User: The target is cobalt-precorrin-6A reductase from Hyphomicrobiales.

Target sequence: MTRTVLILGGTREAAMLAAEIVAAHPDWRVITSLAGRTQAAEPVAGETRTGGFGGPEGLAAYLRAEGVTDLIDTTHPYARRISANAERAAAIAGVPLEVRTRRPWERQPGDDWIEVSSEAEAASALPAGARALLALGRQHLKPFAGRDDVFFLVRMVDQPAAPLPLKHHAIITGKPGQADEEAALLRTHAIDHIVCRNSGGDRSHGKIAAARTLRIPVIMIGR

Starting minibinder: EKFLKNEEKVKNYLAQYIYNFFHVGANDEQMDEFYEKFLKYFGRGDYDKFKEFLKEFIKENFGKELTDEELNDFMDALQEDDDLYDLLY

Computed backbone of the complex, before any changes:
Amino acid sequence: MTRTVLILGGTREAAMLAAEIVAAHPDWRVITSLAGRTQAAEPVAGETRTGGFGGPEGLAAYLRAEGVTDLIDTTHPYARRISANAERAAAIAGVPLEVRTRRPWERQPGDDWIEVSSEAEAASALPAGARALLALGRQHLKPFAGRDDVFFLVRMVDQPAAPLPLKHHAIITGKPGQADEEAALLRTHAIDHIVCRNSGGDRSHGKIAAARTLRIPVIMIGR
Amino acid sequence: EKFLKNEEKVKNYLAQYIYNFFHVGANDEQMDEFYEKFLKYFGRGDYDKFKEFLKEFIKENFGKELTDEELNDFMDALQEDDDLYDLLY
Repeated sequence: MTRTVLILGGTREAAMLAAEIVAAHPDWRVITSLAGRTQAAEPVAGETRTGGFGGPEGLAAYLRAEGVTDLIDTTHPYARRISANAERAAAIAGVPLEVRTRRPWERQPGDDWIEVSSEAEAASALPAGARALLALGRQHLKPFAGRDDVFFLVRMVDQPAAPLPLKHHAIITGKPGQADEEAALLRTHAIDHIVCRNSGGDRSHGKIAAARTLRIPVIMIGR
Repeated sequence: EKFLKNEEKVKNYLAQYIYNFFHVGANDEQMDEFYEKFLKYFGRGDYDKFKEFLKEFIKENFGKELTDEELNDFMDALQEDDDLYDLLY
């Protein structure tokens, strides 16, 4: 039952998975594939390797040469090239492939989620005169531009060089906070709605927990 | 505009993104340029300029032509990544 596991991604999820496998199966070999730069990140359990594979044929050759029995892809779902290469390499080498993505948040008691399928639907779902936190990438703000009656709070890395395409807005800079910090933010700006995607993960969950505590509806955009 | 801490950690994180999305490995000099433009454009919300830079950067350094879909996927992932925001502050 000894296995050799190769984990693609170099992500936080990959590091957590490597630690889990090593702890559960100390006799297995676990290899995490990283980009070519030397580190500043926390140590990864098991072994690491760096650099590219030379496309799907090179990855397949690596799988055979190292005796890899299980390939796990933890890369972001949008990282289509590395995921496509992993699929082809697994087929060439005859190695099972598992795709692991960050799991979505699950609805909890007290959550008031309004699920929609697009940014345009989210913009329509906002009531007249709402004050909304837009936790979306800036390139997704255009559908909201026609809501002249809504105040939008937008989180950004830094102040933008040009105004956002939103008639009534304020910009905050800084990383997302924990639940209590997010609740304070929502109260300070009198926010009554949140618009976001279900990205999963602990660090971005603060706004969801805050909304639950404050009984604020969340307009959740699906994919 | 504003300086962000953890410059080398951010470069490593972004290098991993480039590798994962485009299957190319950027070296230290390439990441110095990438980081500069990331702060200058992405950090200030100049996303059209950053996408144009990204397309040219990948083509000039690695000979790959990125599609609009690939560019948008990369931008969406960066903007939704709270671990990246942790490193920037």

All structures and binding effects here are predicted by computation, not measured in a laboratory.

Does changing the binder's Gly25 to Glu retain, exceed or fall short of the starting design's binding?

Model: It is predicted to exceed it. Gly25, in a loop, has no steady target contact. Glu packs on the target's Gly51 and hydrogen-bonds to the Gly52 backbone, while the binder's Tyr19 lets go of Gly51. A side chain that reaches this exposed backbone probably accounts for the gain. This candidate becomes the reference.

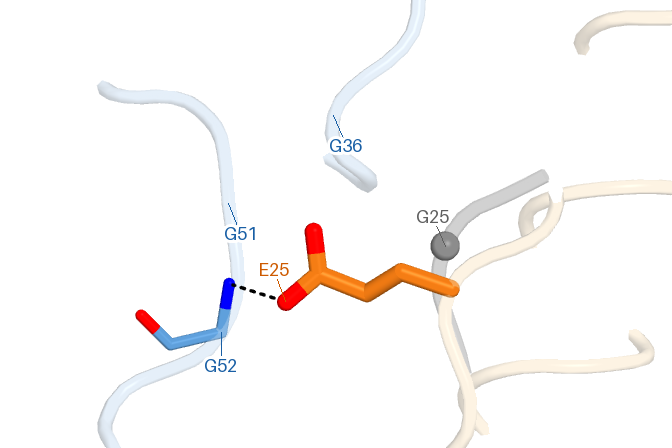
Gly25 to Glu beside the target's Gly36, Gly51 and Gly52, with the old residue gray, the new one orange and the target blue. These views use one predicted model apiece and draw its polar contacts as dashes; a bond that most other predictions lack is treated as absent in the text.

User: Verdict on Met75 to Tyr?

Model: Neutral, as predicted. Met75, in helix 4, only grazes the target's Gln139. The Tyr ring rests against it, but the binder's Gln79 stops doing so and other contacts lapse, perhaps cancelling the benefit. The reference stays.

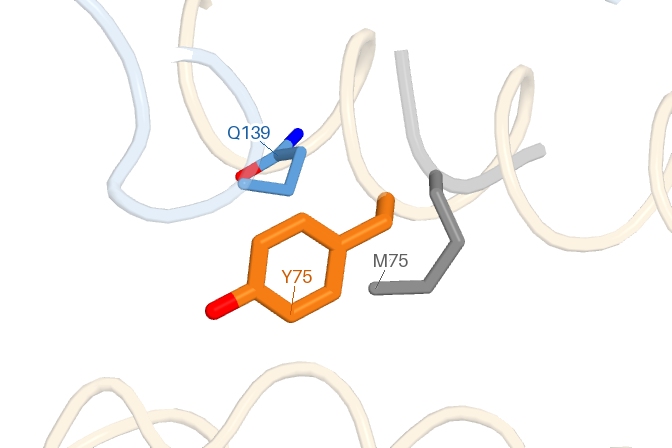
Met75 to Tyr beside the target's Gln139.

User: How does a candidate with Lys9 to Asp and Gln16 to Asn bind?

Model: Far more weakly than the reference, by prediction, with no reliable pose. Lys9 has no steady contact, whereas Gln16 in helix 1 hydrogen-bonds to the backbone of the target's Gly9 and Ala35 and packs against Gly10 and Leu34. The shorter Asn may not reach, though the charge reversal at position 9 could also contribute. Neither is kept.

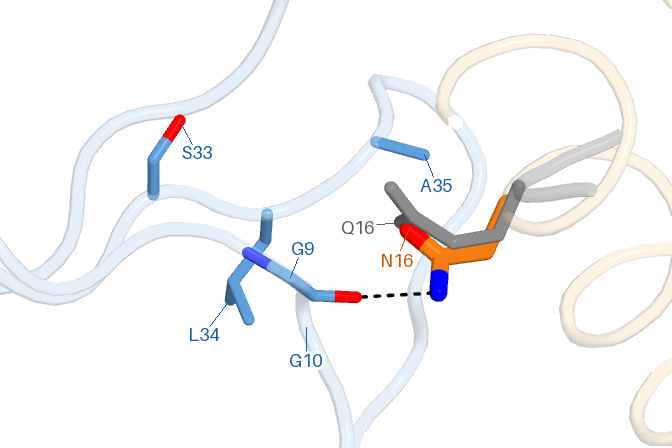
Gln16 to Asn among the target's Gly9, Gly10, Leu34 and Ala35.

User: Do Phe42 to Ala and Gln79 to Ala together retain, exceed or fall short of the reference's binding?

Model: They are expected to retain it. Position 42 has no steady contact either way. Ala79 gives up Gln's hydrogen bond to the target's Arg138 backbone and most of its packing, while the binder's Met75 and Glu80 gain packing that may compensate. The reference stands.

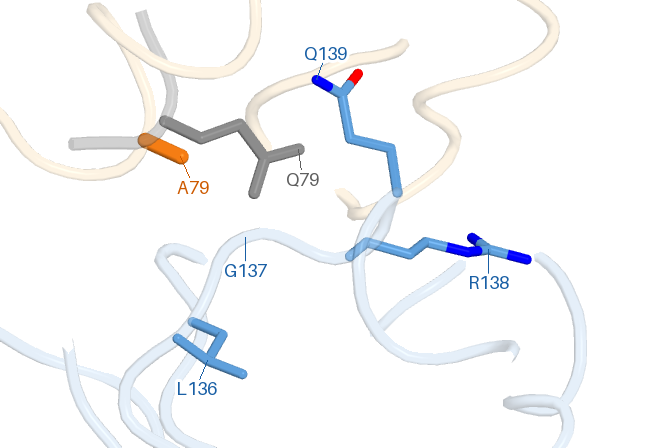
Gln79 to Ala near the target's Gly137, Arg138 and Gln139.

User: Verdict on Met75 to Ser?

Model: Predicted to be neutral. The Ser hydroxyl replaces Met's faint contact with a hydrogen bond to the target's Gln139, but Gln79 again loses its packing there. Position 75 seems to accept large and small side chains alike. Met stays.

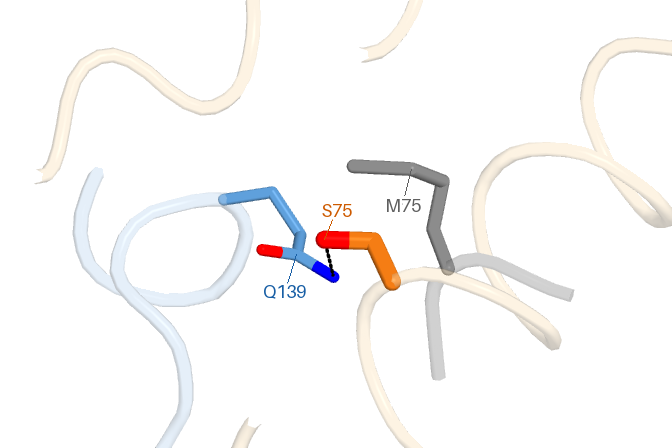
Met75 to Ser beside the target's Gln139.

User: How does Ala77 to Gln with Asp83 to Leu compare?

Model: It is modelled to bind far more weakly, with no dependable placement. Asp83 in helix 5 forms salt bridges with the target's Arg12, Arg102 and Arg203, which uncharged Leu cannot do. Ala77 sits against the target's His76, where Gln may be too bulky. Either could be responsible, and both are dropped.

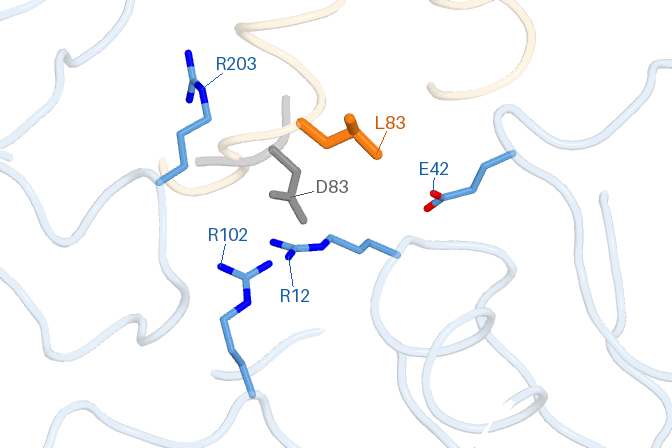
Asp83 to Leu among the target's Arg12, Arg102 and Arg203.

User: Does Glu65 to Asp retain, exceed or fall short of the reference's binding?

Model: It retains it, in the prediction. Neither acid makes steady target contact from this loop, and the charge is preserved. The reference is unchanged.

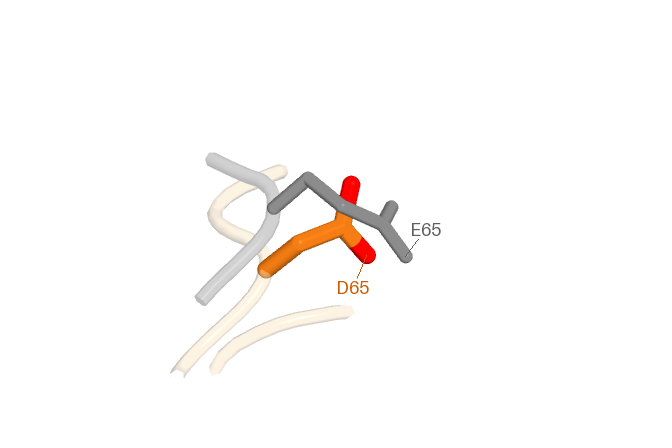
Glu65 to Asp, with no target residue close enough to draw.

User: Verdict on Asp28 to Val?

Model: Computed to be neutral. Asp28 in helix 2 forms a salt bridge with the target's Arg37, which Val merely brushes. The binder's Glu8 also pairs with that arginine, which may make the loss tolerable. Asp stays.

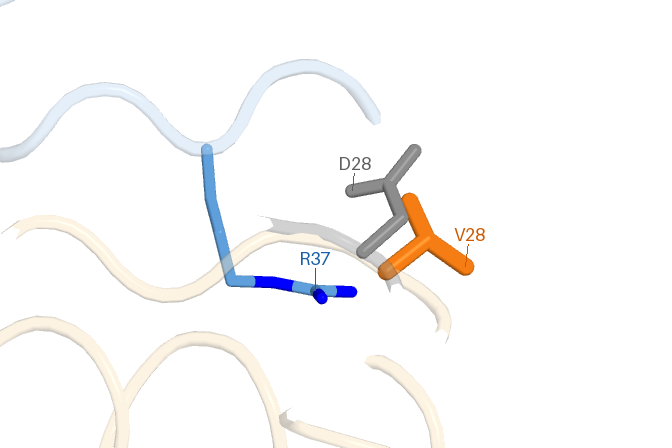
Asp28 to Val beside the target's Arg37.

User: How does the candidate with Gln79 to His and Tyr89 to Ser bind?

Model: About as the reference does, by prediction. His79 trades Gln's hydrogen bond to the target's Arg138 backbone for bonds to the Leu136 and Gly137 backbone. At the binder's tip, Ser89 loses most of Tyr's packing on the target's Gly174 and Lys175. The effects may be small or may offset each other, and neither change is kept.

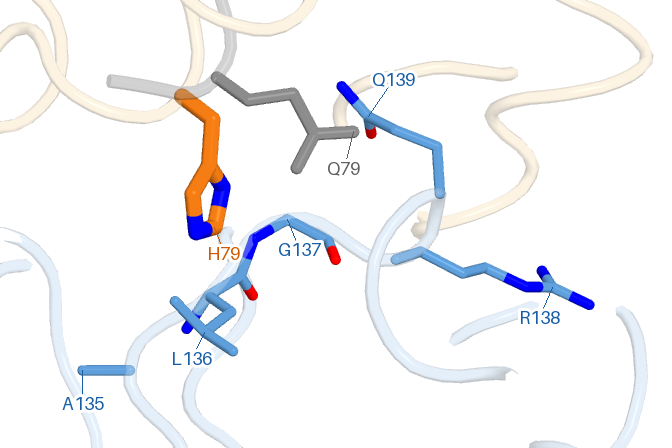
Gln79 to His along the target's Leu136, Gly137, Arg138 and Gln139.

User: Does Glu8 to Trp retain, exceed or fall short of the reference's binding?

Model: It is predicted to retain it. Glu8's salt bridge with the target's Arg37 goes, as does the hydrogen bond from the binder's Asn12 to that arginine. Trp instead lies against the target's Ala41, apparently an even exchange. Glu stays.

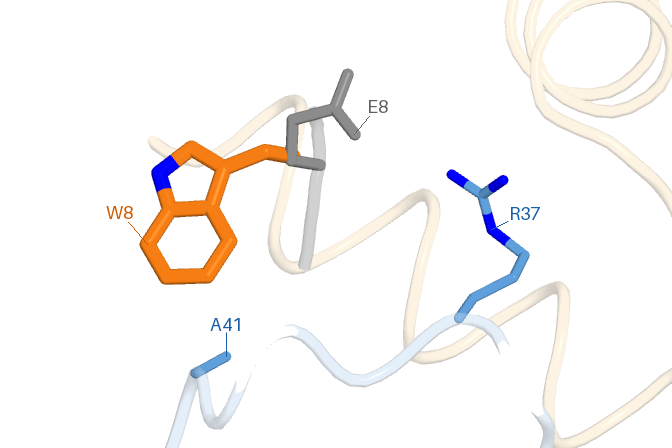
Glu8 to Trp near the target's Arg37 and Ala41.

User: Verdict on Asn20 to Phe with Asp86 to Glu?

Model: Strongly detrimental in the prediction, which yields no trustworthy pose. Asn20 hydrogen-bonds to the target's Gly9 backbone and nestles against Thr75 and Ile82. Phe cannot make that bond and may not fit. Glu86 keeps its charge, but its extra length could disturb Asp's salt bridges with the target's Lys175 and Arg203. Their effects cannot be separated, and both are dropped.

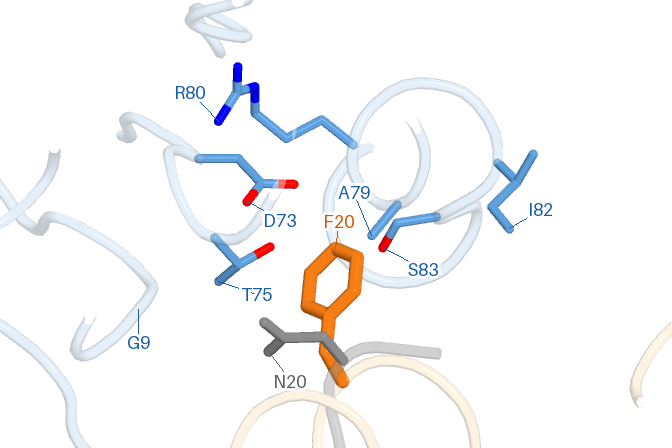
Asn20 to Phe among the target's Gly9, Thr75, Ala79 and Ile82.

User: How does His23 to Leu with Gly43 to Lys compare?

Model: It is predicted to bind far more tightly. Leu23, in a loop, exchanges His's hydrogen bond to the target's Asn85 for packing on Arg81 and Ile82. Gly43 in helix 2 hardly meets the target's Asp158, whereas Lys forms a salt bridge with it and lies against Val157. Nonpolar burial and charge pairing could both help. This candidate becomes the reference.

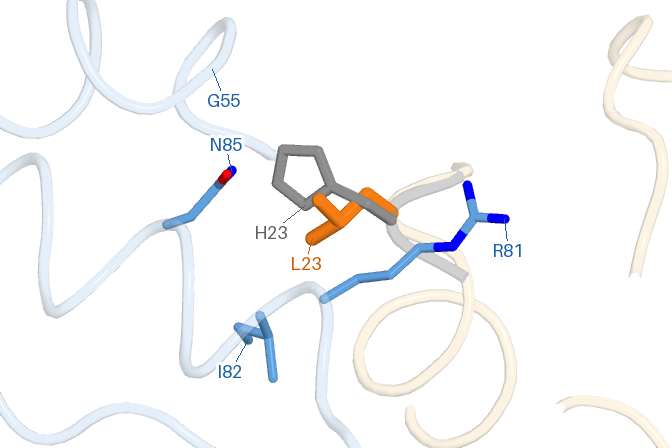
His23 to Leu near the target's Arg81, Ile82 and Asn85.

User: Do Met75 to Tyr and Asp82 to Glu retain, exceed or fall short of this reference's binding?

Model: They are expected to exceed it. Tyr75 again packs on the target's Gln139. Glu82 keeps Asp's hydrogen bond to the target's Ser204 and reaches further, bonding to the Arg203 and Ser204 backbone and packing on Gly201 and Arg203. Tyr75 alone was neutral on an earlier reference, which points to Glu82, although the two may cooperate. Both carry forward as the reference.

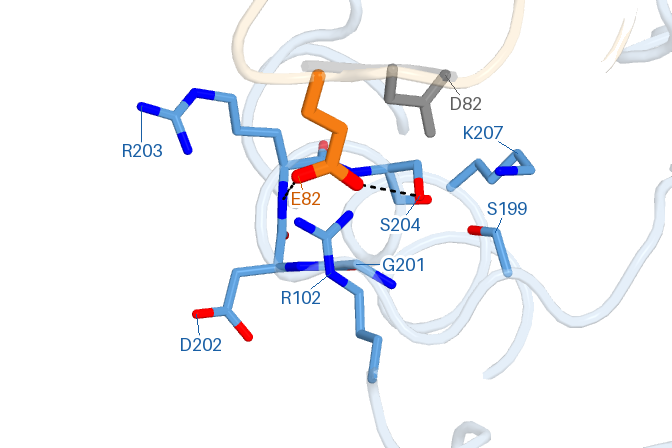
Asp82 to Glu near the target's Gly201, Arg203 and Ser204.

User: Verdict on Asn20 to Gly with Tyr75 to Met?

Model: Predicted to be strongly detrimental. Gly20 loses the hydrogen bond to the target's Gly9 and most packing on Thr75 and Ile82, and the binder's Gln16 also releases Gly9. Met75 scarcely reaches the target's Gln139. Since position 75 was tolerant before, Gly20 is the likelier cause, and glycine may also loosen helix 1. The reference stays.

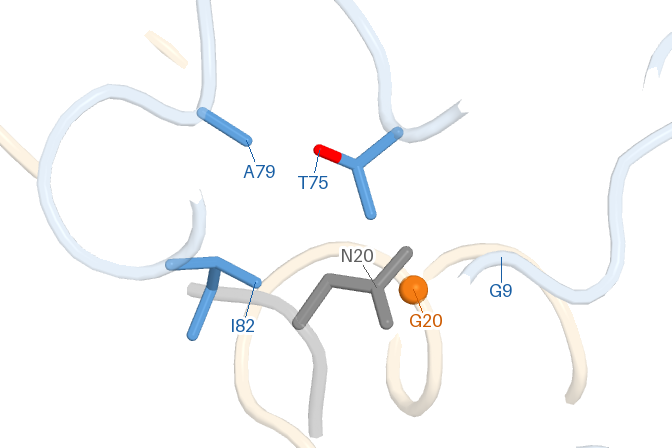
Asn20 to Gly among the target's Gly9, Thr75, Ala79 and Ile82.

User: How does the candidate with Leu23 to Val and Tyr85 to His bind?

Model: Much as the reference does, according to the prediction. Val23 still packs on the target's Arg81 and Ile82, so a smaller nonpolar group seems sufficient. His85 keeps Tyr's contact with the target's Val157 but loses Lys175 and Pro176, at no evident cost. Neither is adopted.

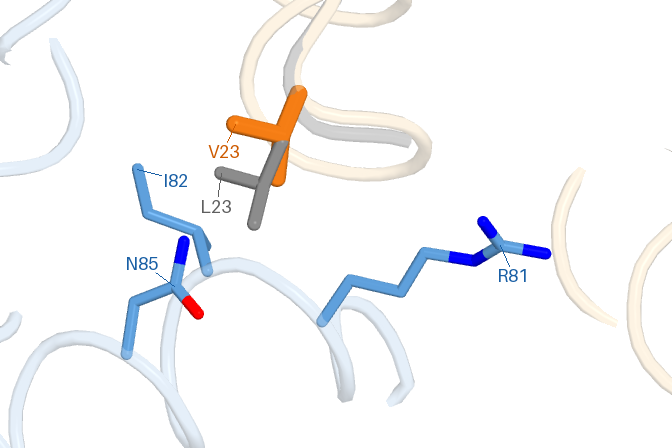
Leu23 to Val near the target's Arg81, Ile82 and Asn85.

User: Does Tyr89 to Trp retain, exceed or fall short of the reference's binding?

Model: It retains it, as modelled. Both rings pack on the target's Val157 and Gly174. Trp adds Lys175 but loses the hydrogen bond to the Val157 backbone, plausibly a level trade. Tyr stays.

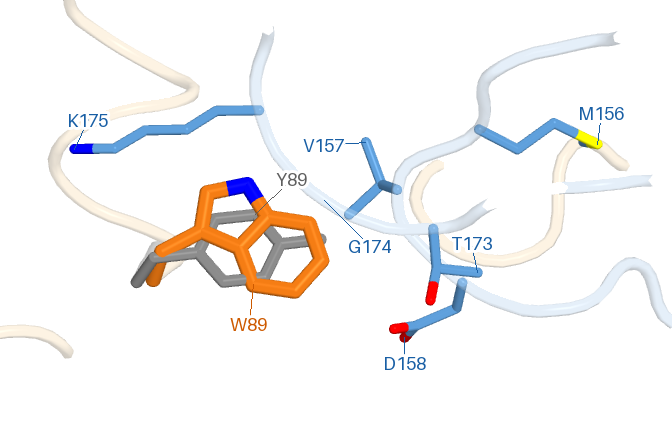
Tyr89 to Trp near the target's Val157, Gly174 and Lys175.

User: Verdict on Asp28 to Leu with Leu66 to Gln?

Model: Detrimental, by prediction. Leu28 replaces the salt bridge to the target's Arg37 with packing, while position 66 only skims the target's Arg81 either way. The binder also loses contacts with the target's Arg138 and Gln139. Val28 shed the same salt bridge harmlessly, so the local contacts do not explain the decline. Neither change is kept.

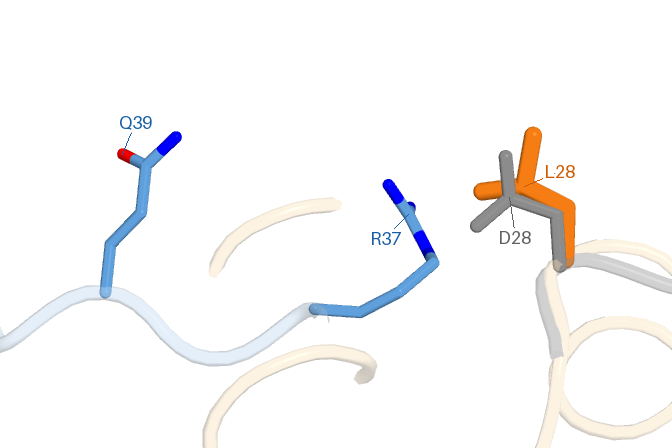
Asp28 to Leu near the target's Arg37 and Gln39.

User: Which design is best overall, and what does this target want?

Model: The best carries Leu23, Glu25, Lys43, Tyr75 and Glu82, and is predicted to bind far better than the start.

Final sequence: EKFLKNEEKVKNYLAQYIYNFFLVEANDEQMDEFYEKFLKYFKRGDYDKFKEFLKEFIKENFGKELTDEELNDFYDALQEDEDLYDLLY

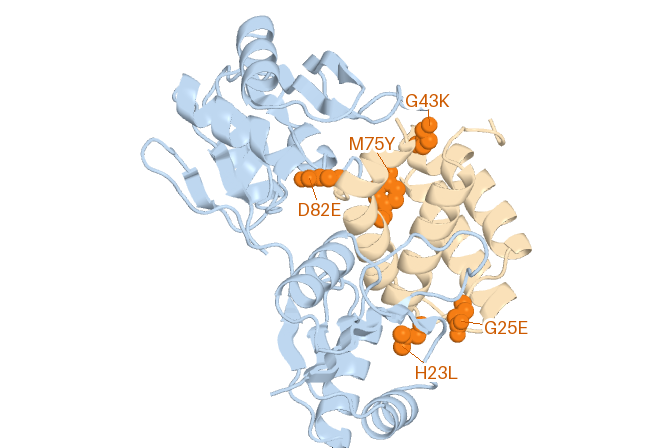
The final complex, with the target pale blue, the binder pale orange and side chains that differ from the start as orange spheres.

The predictions favor keeping the binder's Gln16 and Asn20, whose amides meet the target backbone around Gly9, and the acidic Asp83 and Asp86, which face its Arg12, Arg102, Lys175 and Arg203. These appear to carry the interface, though each was changed only alongside another residue.

They also favor Glu25 against the backbone of the target's Gly52 and, with shared credit, a nonpolar residue at 23 on its Ile82, Lys43 opposite its Asp158, and Glu82 reaching its Arg203 and Ser204. Binder positions 8, 65, 75, 79, 85 and 89 look more forgiving. The changes to avoid, judging from the pairs tried, are shortening Gln16, making position 20 bulky or bare, removing the charge at 83 while enlarging Ala77, and combining Leu28 with Gln66.